# Minibinder design review: a CheW-like domain-containing protein

The target, a CheW-like domain-containing protein from Bacteria division WOR-3: MDALIVFRIGSEHIGIDIKSVREVAEAQDPVAVPQSPDFVKGLVNIRGEVIPVVSLRKRMHMEGDDSGNKLLIVEDGGNIAGLIVDELLGTEKLKKKKLHRRADLLVTRKDRRFFVGLYETSDKPILILDITKALSKEET

The starting design, a 64-residue minibinder: MSEDDPLSLKEISFFYEMLQEYSKAEGKPLSLKELKKKVDEGDPEYVRIFRKLKREVRRKLASQ

In silico complex, binder last:
């Protein structure tokens, strides 16, 4: 992992390995599918490709409504999804010494299973998303 | 896998394709929005259609 795509959800800064990100798209109103998990908002059509839209707020039980106008299109092991984010913040090149494992998160976070670690910055730390876990239908 | 289990992301993605194929085979357009509405209302015909489509999606993905 050499770089993160960084985005904001509420007060949290979250990063994803740039290799997992296909593109950024404008948000559309998804069409819901019956019996979807509550964190799956529905389907959108992006240039002929039908893609599920995932709310990380719902997935991680965060407060508030999704408010951004961007979808971060991600791919993991043949699974593709659009992540609703509040704001795209840019890219962060990683320095290994600033990278911390999930163990530093264990004591205080109920959502720690969704993160592989934390990246230190001079400002707000970046929580590094475990995209496989975020896109799984498994609970807690 | 139980029929009551929520759809996975991959199953949700394929569901739209199966709905399009069903609509073509029946000679009647059926949008996802209409299916969702009717299933939520508990319409027994649309619930049957939804369950059939869900089984087809799961069968096809299990064979991959």

The target site comprised a hydrophobic patch (Val40, Leu43, Val50, Pro52, Val54 and Leu135), a loop from Val31 to Pro37, and a charged tail around Lys137. The binder's first helix lay against the patch, its second and third helices met the loop, and its N-terminal segment reached both loop and tail.

All structures and effects on binding described here were computed, not measured. Each candidate was made from the current lead, the best design up to that point, and compared with it.

## The first helix and the hydrophobic patch

The first candidate carried F14E, replacing a first-helix phenylalanine that had no consistent contact with the target. The mutation was predicted to be helpful and was kept. Binder Glu14 also stayed clear of the target, although binder Lys36 gained contact with target Val33. Glutamate may have suited a water-facing position better, but the contacts offered no direct explanation.

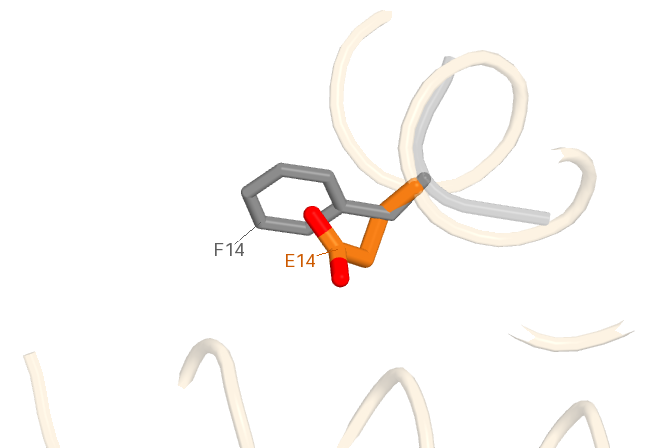
F14E, with the old side chain gray and the new one orange; target residues, blue in other close-ups, are too distant to be drawn. Only one of the repeated predictions is pictured each time, with dashes for its possible hydrogen bonds; the discussion ignores those that don't recur across predictions.

L9T replaced a leucine nestled among target Val40, Pro52, Val54 and Leu135. It was predicted to be very harmful and was dropped. No bound arrangement could be modelled with confidence. Threonine is shorter and more polar, and probably could not cover this hydrophobic surface.

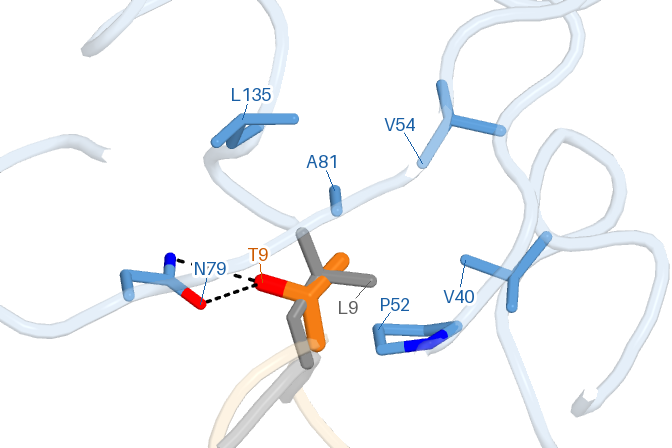
L9T with target Val40, Pro52, Val54 and Leu135.

Binder Ile12, a turn further along, touched target Val33, Ser36, Val40 and Leu43. The mutation I12M was predicted to be very helpful, and this candidate became the current lead. Methionine retained only the Val33 and Val40 contacts, while binder Ser13 gained a hydrogen bond to the backbone of target Val50. Binder Leu7 lost its backbone hydrogen bond with target Gln35, and binder Phe15 and Leu32 lost contact with target Val33. A flexible, unbranched side chain may have let the helix settle better, though the contacts alone did not explain so large a gain.

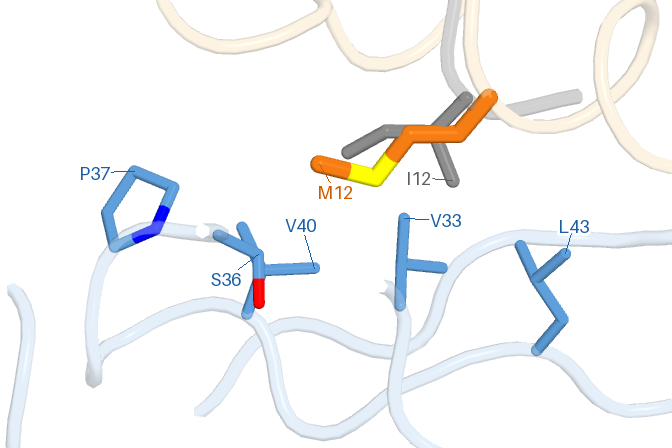
I12M with target Val33, Ser36, Pro37, Val40 and Leu43.

## The target loop and the rim of the patch

In the second helix, L35Y changed a leucine resting against target Pro34. The change was predicted to be strongly harmful, so leucine stayed. The tyrosine made no lasting target contact, even though binder Leu7 recovered its hydrogen bond and binder Met12 reached target Ser36 and Leu43. The larger ring may have fitted poorly beside the loop.

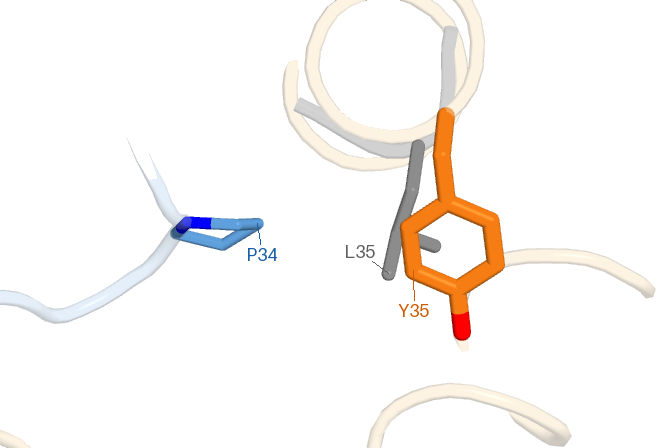
L35Y with target Pro34.

S13V removed the binder hydroxyl that bonded to the backbone of target Val50. Predicted to be harmless but no improvement, it was not adopted at this step. The valine lay against target Pro52, binder Met12 added target Ser36 and Gly42, and binder Leu7 regained its backbone bond. New packing plausibly offset the lost polar interaction.

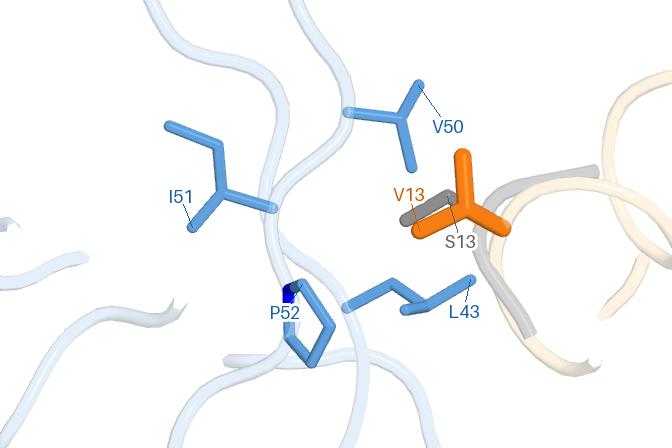
S13V with target Leu43, Val50, Ile51 and Pro52.

Next came L7G, at an N-terminal leucine that only grazed target Val33 in the current lead. This candidate was set aside, its mutation predicted to be very harmful. The glycine brushed target Lys137, while binder Met12 and Ser13 gained packing against target Ser36 and Val50, respectively. Glycine may have made the segment too flexible to lie readily along the target loop.

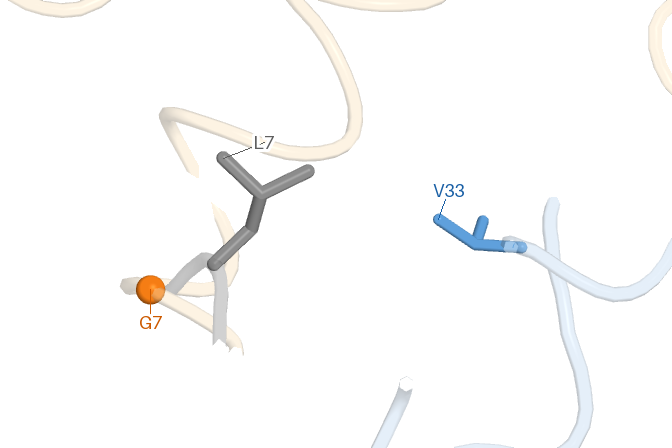
L7G with target Val33.

One candidate combined P6L with S13V. Binder Pro6 had made glancing contact with target Gln35, Pro37 and Lys137, and binder Ser13 had bonded to target Val50. Together the mutations were predicted to be helpful, and both entered the current lead. Binder Leu6 packed against target Gln35 and Pro37 and formed a backbone hydrogen bond to Lys137, while binder Val13 met target Pro52. Binder Met1 also reached target Gln35, and binder Glu3 engaged target Lys137 and Glu138. Since S13V alone had been neutral, the gain probably depended on leucine seating the N-terminal segment, perhaps with help from the valine.

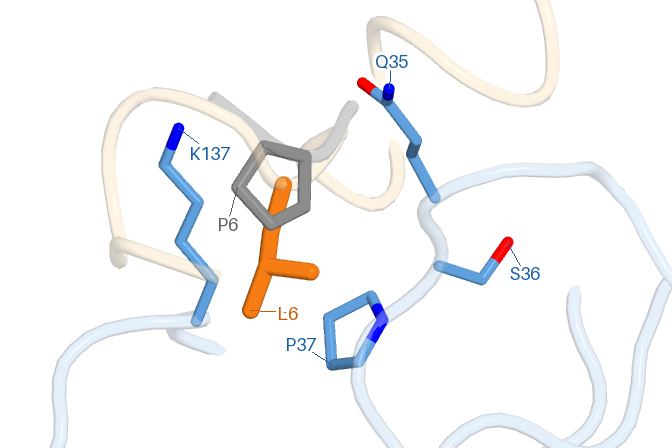
P6L with target Gln35, Ser36, Pro37 and Lys137.

## Around target Gln35 and Lys137

E11Q neutralized a first-helix glutamate that lay just within reach of target Lys137. Though conservative, it was predicted to be very harmful and was discarded. Glutamine kept the marginal contact, but binder Met1 parted from target Gln35, and binder Met12 from target Gly42 and Leu43. The negative charge may have mattered because attraction to a lysine does not require close packing.

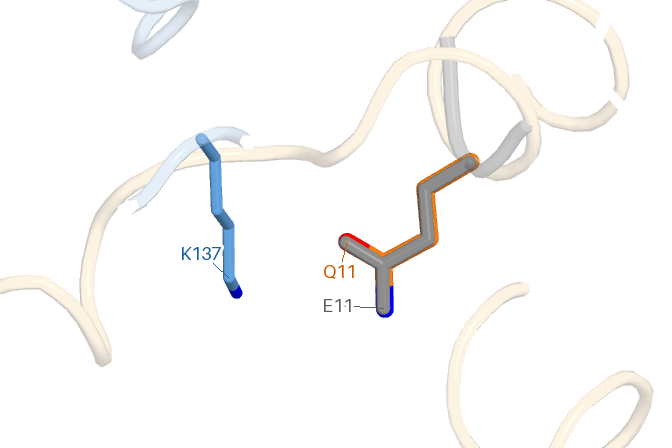
E11Q with target Lys137.

From the third helix, binder Lys54 donated a hydrogen bond to target Gln35. K54R was predicted to be harmful, and lysine was retained. Arginine bonded to the same partner, so the contacts left the difference unexplained.

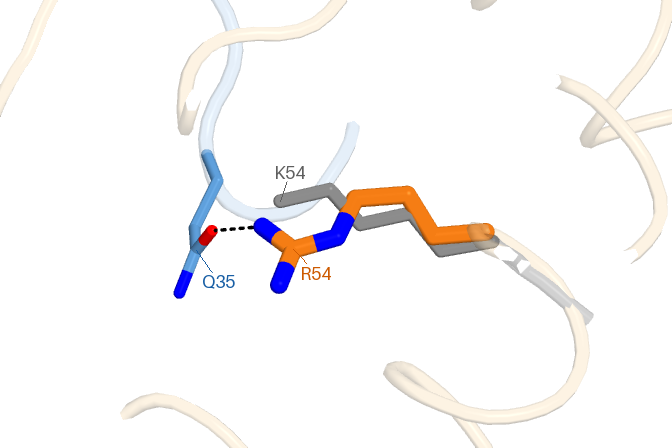
K54R with target Gln35.

M1E and R58K came together, changing a methionine that lay against target Gln35 and an arginine close to the similarly charged target Lys137. The pair was predicted to be harmful and was not kept. Binder Glu1 found no stable partner, binder Lys58 preserved the potential repulsion, and binder Glu3 lost its backbone bond to target Lys137. The N-terminus may have loosened, but this candidate could not separate the two effects.

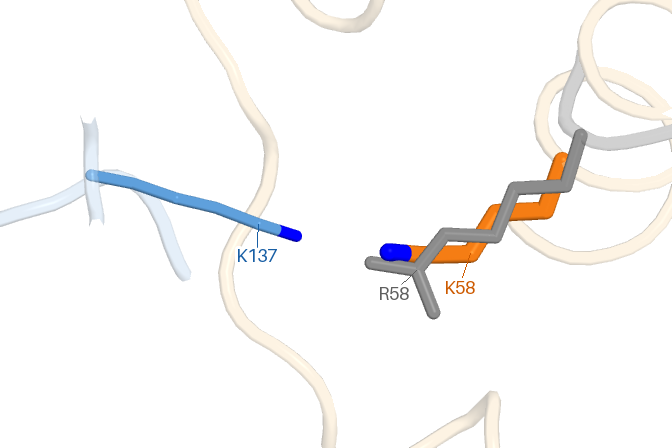
R58K with target Lys137.

## The hydrophobic patch and the N-terminal segment

L9W put tryptophan in place of the leucine contacting target Val40, Pro52, Val54 and Leu135. It was predicted to be highly harmful, leaving the current lead unchanged. Tryptophan kept those partners, added target Phe39, Asn79 and Ala81, and bonded to the backbone of target Ile80. However, binder Met12 gave up target Val33, Gly42 and Leu43 while gaining Pro37. The bulky ring seemed to win its contacts at the expense of neighbouring packing.

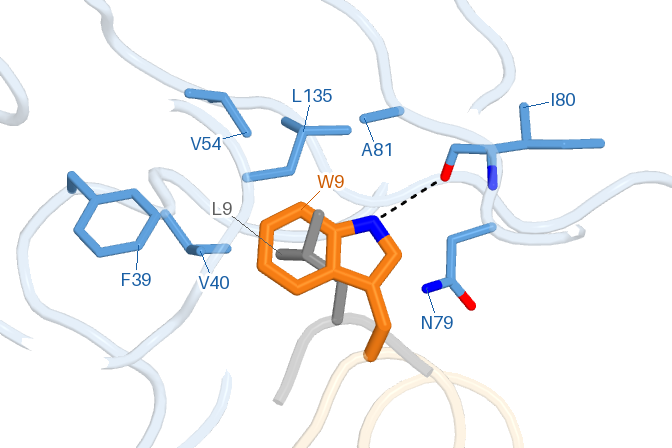
L9W with target Phe39, Val40, Val54, Asn79, Ile80, Ala81 and Leu135.

L6F enlarged the leucine that touched target Gln35 and Pro37 and made a backbone bond to Lys137. This mutation was predicted to be harmful and was rejected. Phenylalanine preserved those interactions and added target Ser36, and binder Val13, Leu35 and Val39 gained packing too. Binder Glu3, however, lost its hold on target Lys137, Glu138 and Glu139, suggesting that the ring drew the N-terminus away from the tail.

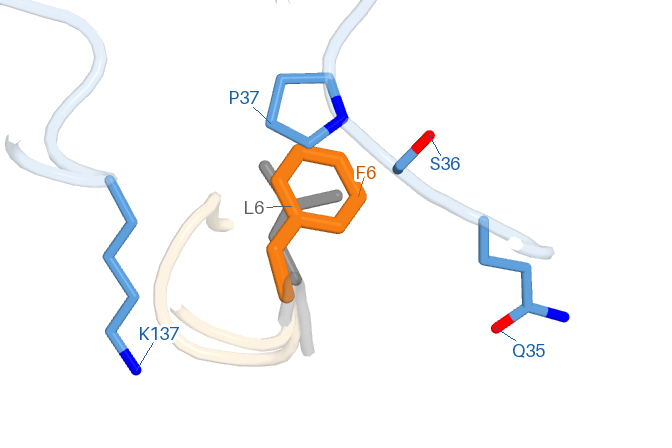
L6F with target Gln35, Ser36, Pro37 and Lys137.

Binder Asp4 only skirted target Lys137. Removing its charge with D4N was predicted to be harmless, with no gain to carry forward. Asparagine made the same faint contact, so this charge apparently mattered less than that of binder Glu11.

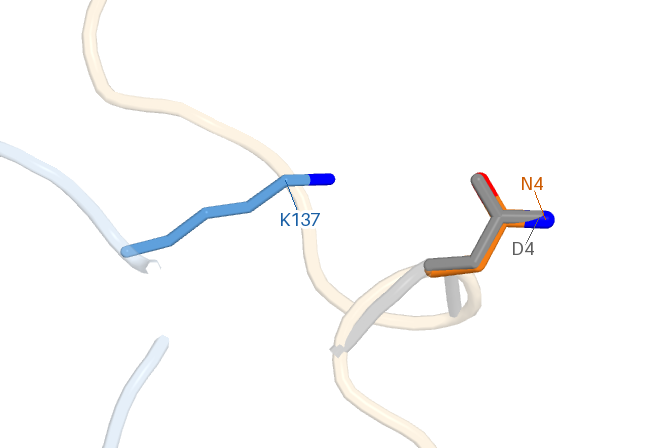
D4N with target Lys137.

L9K was paired with K10P, replacing the leucine in the hydrophobic patch and a lysine that lightly touched target Asn79. The combination was predicted to be very harmful and went no further. The binder shifted on the target. Its Lys9 touched target Val40, Pro52 and Leu135 and bonded to the Leu135 backbone, but missed Val54. Binder Pro10 had no persistent contact, and binder Glu3 left the target's tail. Burying a charge and putting proline in a helix were both plausible causes.

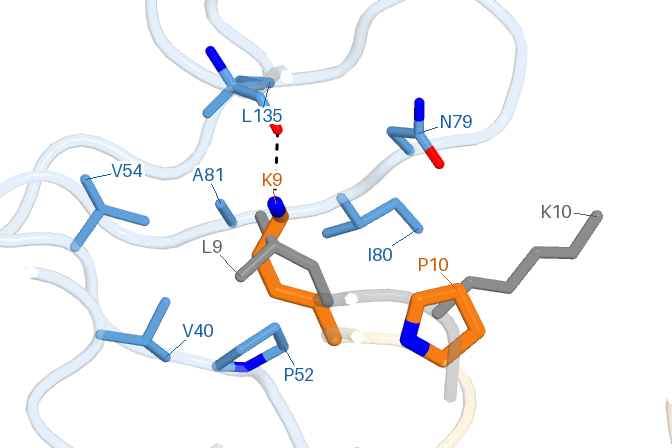
L9K and K10P with target Val40, Pro52, Val54, Asn79 and Leu135.

## The ends of the target loop and the charged tail

L32E changed a second-helix leucine that covered target Val31 and Val33. The effect was predicted to be harmful, and leucine remained. Glutamate held only Val31, although binder Phe15 reached target Val33 and binder Val13 reached target Val50. A carboxylate was probably a poor match for the nonpolar valines.

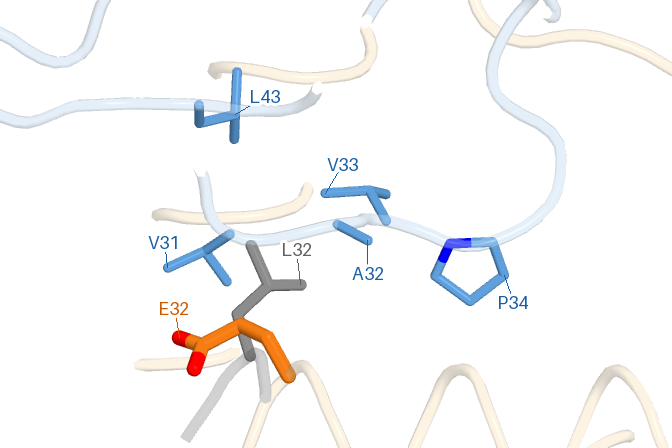
L32E with target Val31, Ala32, Val33 and Pro34.

L6Y revisited the leucine beside target Gln35, Pro37 and Lys137. It was predicted to be harmful and was not retained. Like phenylalanine, tyrosine kept the old contacts and added target Ser36. Binder Glu3 and Leu7 lost their backbone bonds to target Lys137 and Gln35, respectively, and binder Met12 lost target Gly42. Both aromatic rings thus appeared to disturb nearby hydrogen bonds.

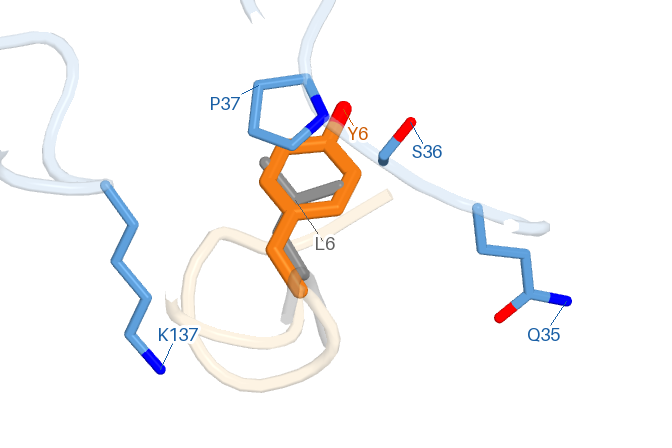
L6Y with target Gln35, Ser36, Pro37 and Lys137.

Another candidate carried E3D and K37R. Binder Glu3 had made a backbone bond to target Lys137, packed against Glu138 and bonded to the backbone of Glu139, whereas binder Lys37 had no regular partner. The pair was predicted to be harmless, but did not displace the current lead. Aspartate kept only the Lys137 bond, and arginine stayed off the target. The longer reach of glutamate therefore seemed dispensable, unless K37R compensated.

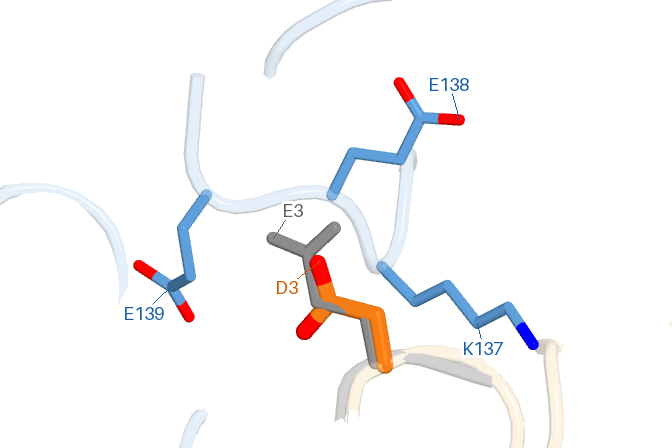
E3D with target Lys137, Glu138 and Glu139.

R58K was then made alone, at the third-helix arginine near target Lys137. It was predicted to be harmful, so arginine stayed. Lysine left the like charges close together, and binder Val13 gained contact with target Val50, neither of which explained the decline. This mutation could have accounted for the earlier result with M1E, whose own effect remained unknown.

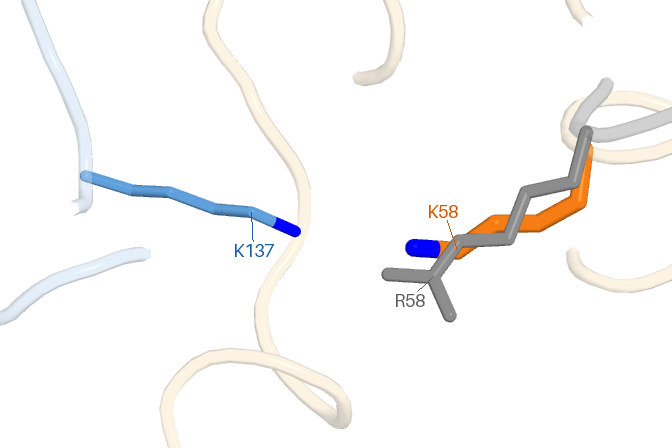
R58K with target Lys137.

## The interface as a whole

The best design carried F14E, I12M, P6L and S13V, and was predicted to bind far better than the start, with a confidently modelled interface.

Its sequence: MSEDDLLSLKEMVEFYEMLQEYSKAEGKPLSLKELKKKVDEGDPEYVRIFRKLKREVRRKLASQ

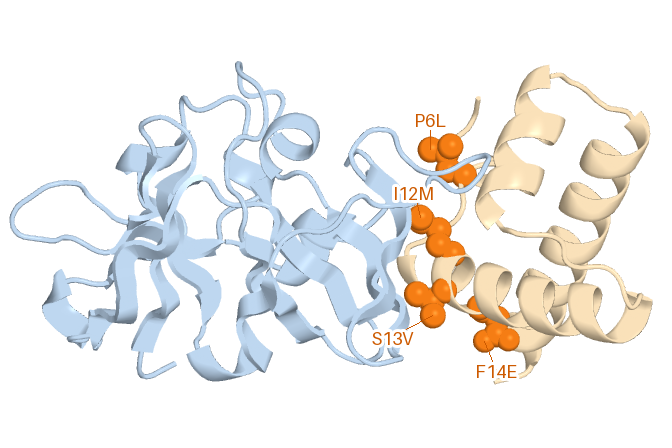
The final complex, with the target pale blue, the binder pale orange and the side chains that differ from the start as orange spheres.

The predictions favored medium-sized hydrophobic side chains at the centre of the interface: binder Leu9 against target Val40, Pro52, Val54 and Leu135, and binder Met12 between target Val33, Val40 and Leu43. Along the target loop, they favored binder Leu6 beside Gln35 and Pro37, binder Leu32 over Val31 and Val33, and binder Leu35 near Pro34. Binder position 13 accepted serine or valine. Binder Tyr16, Lys36, Val39 and Phe50 also lined the interface but were never varied.

Among the binder's polar positions, the predictions preferred glutamate at 11 and 14, lysine over arginine at 54, and arginine over lysine at 58, while tolerating conservative changes at 3, 4 and 37. They disfavored threonine or tryptophan at 9, lysine at 9 combined with proline at 10, aromatic rings at 6 and 35, glycine at 7, and a negative charge at 32. Larger side chains that touched more of the target were no advantage in these models when neighbouring residues lost their packing or backbone hydrogen bonds.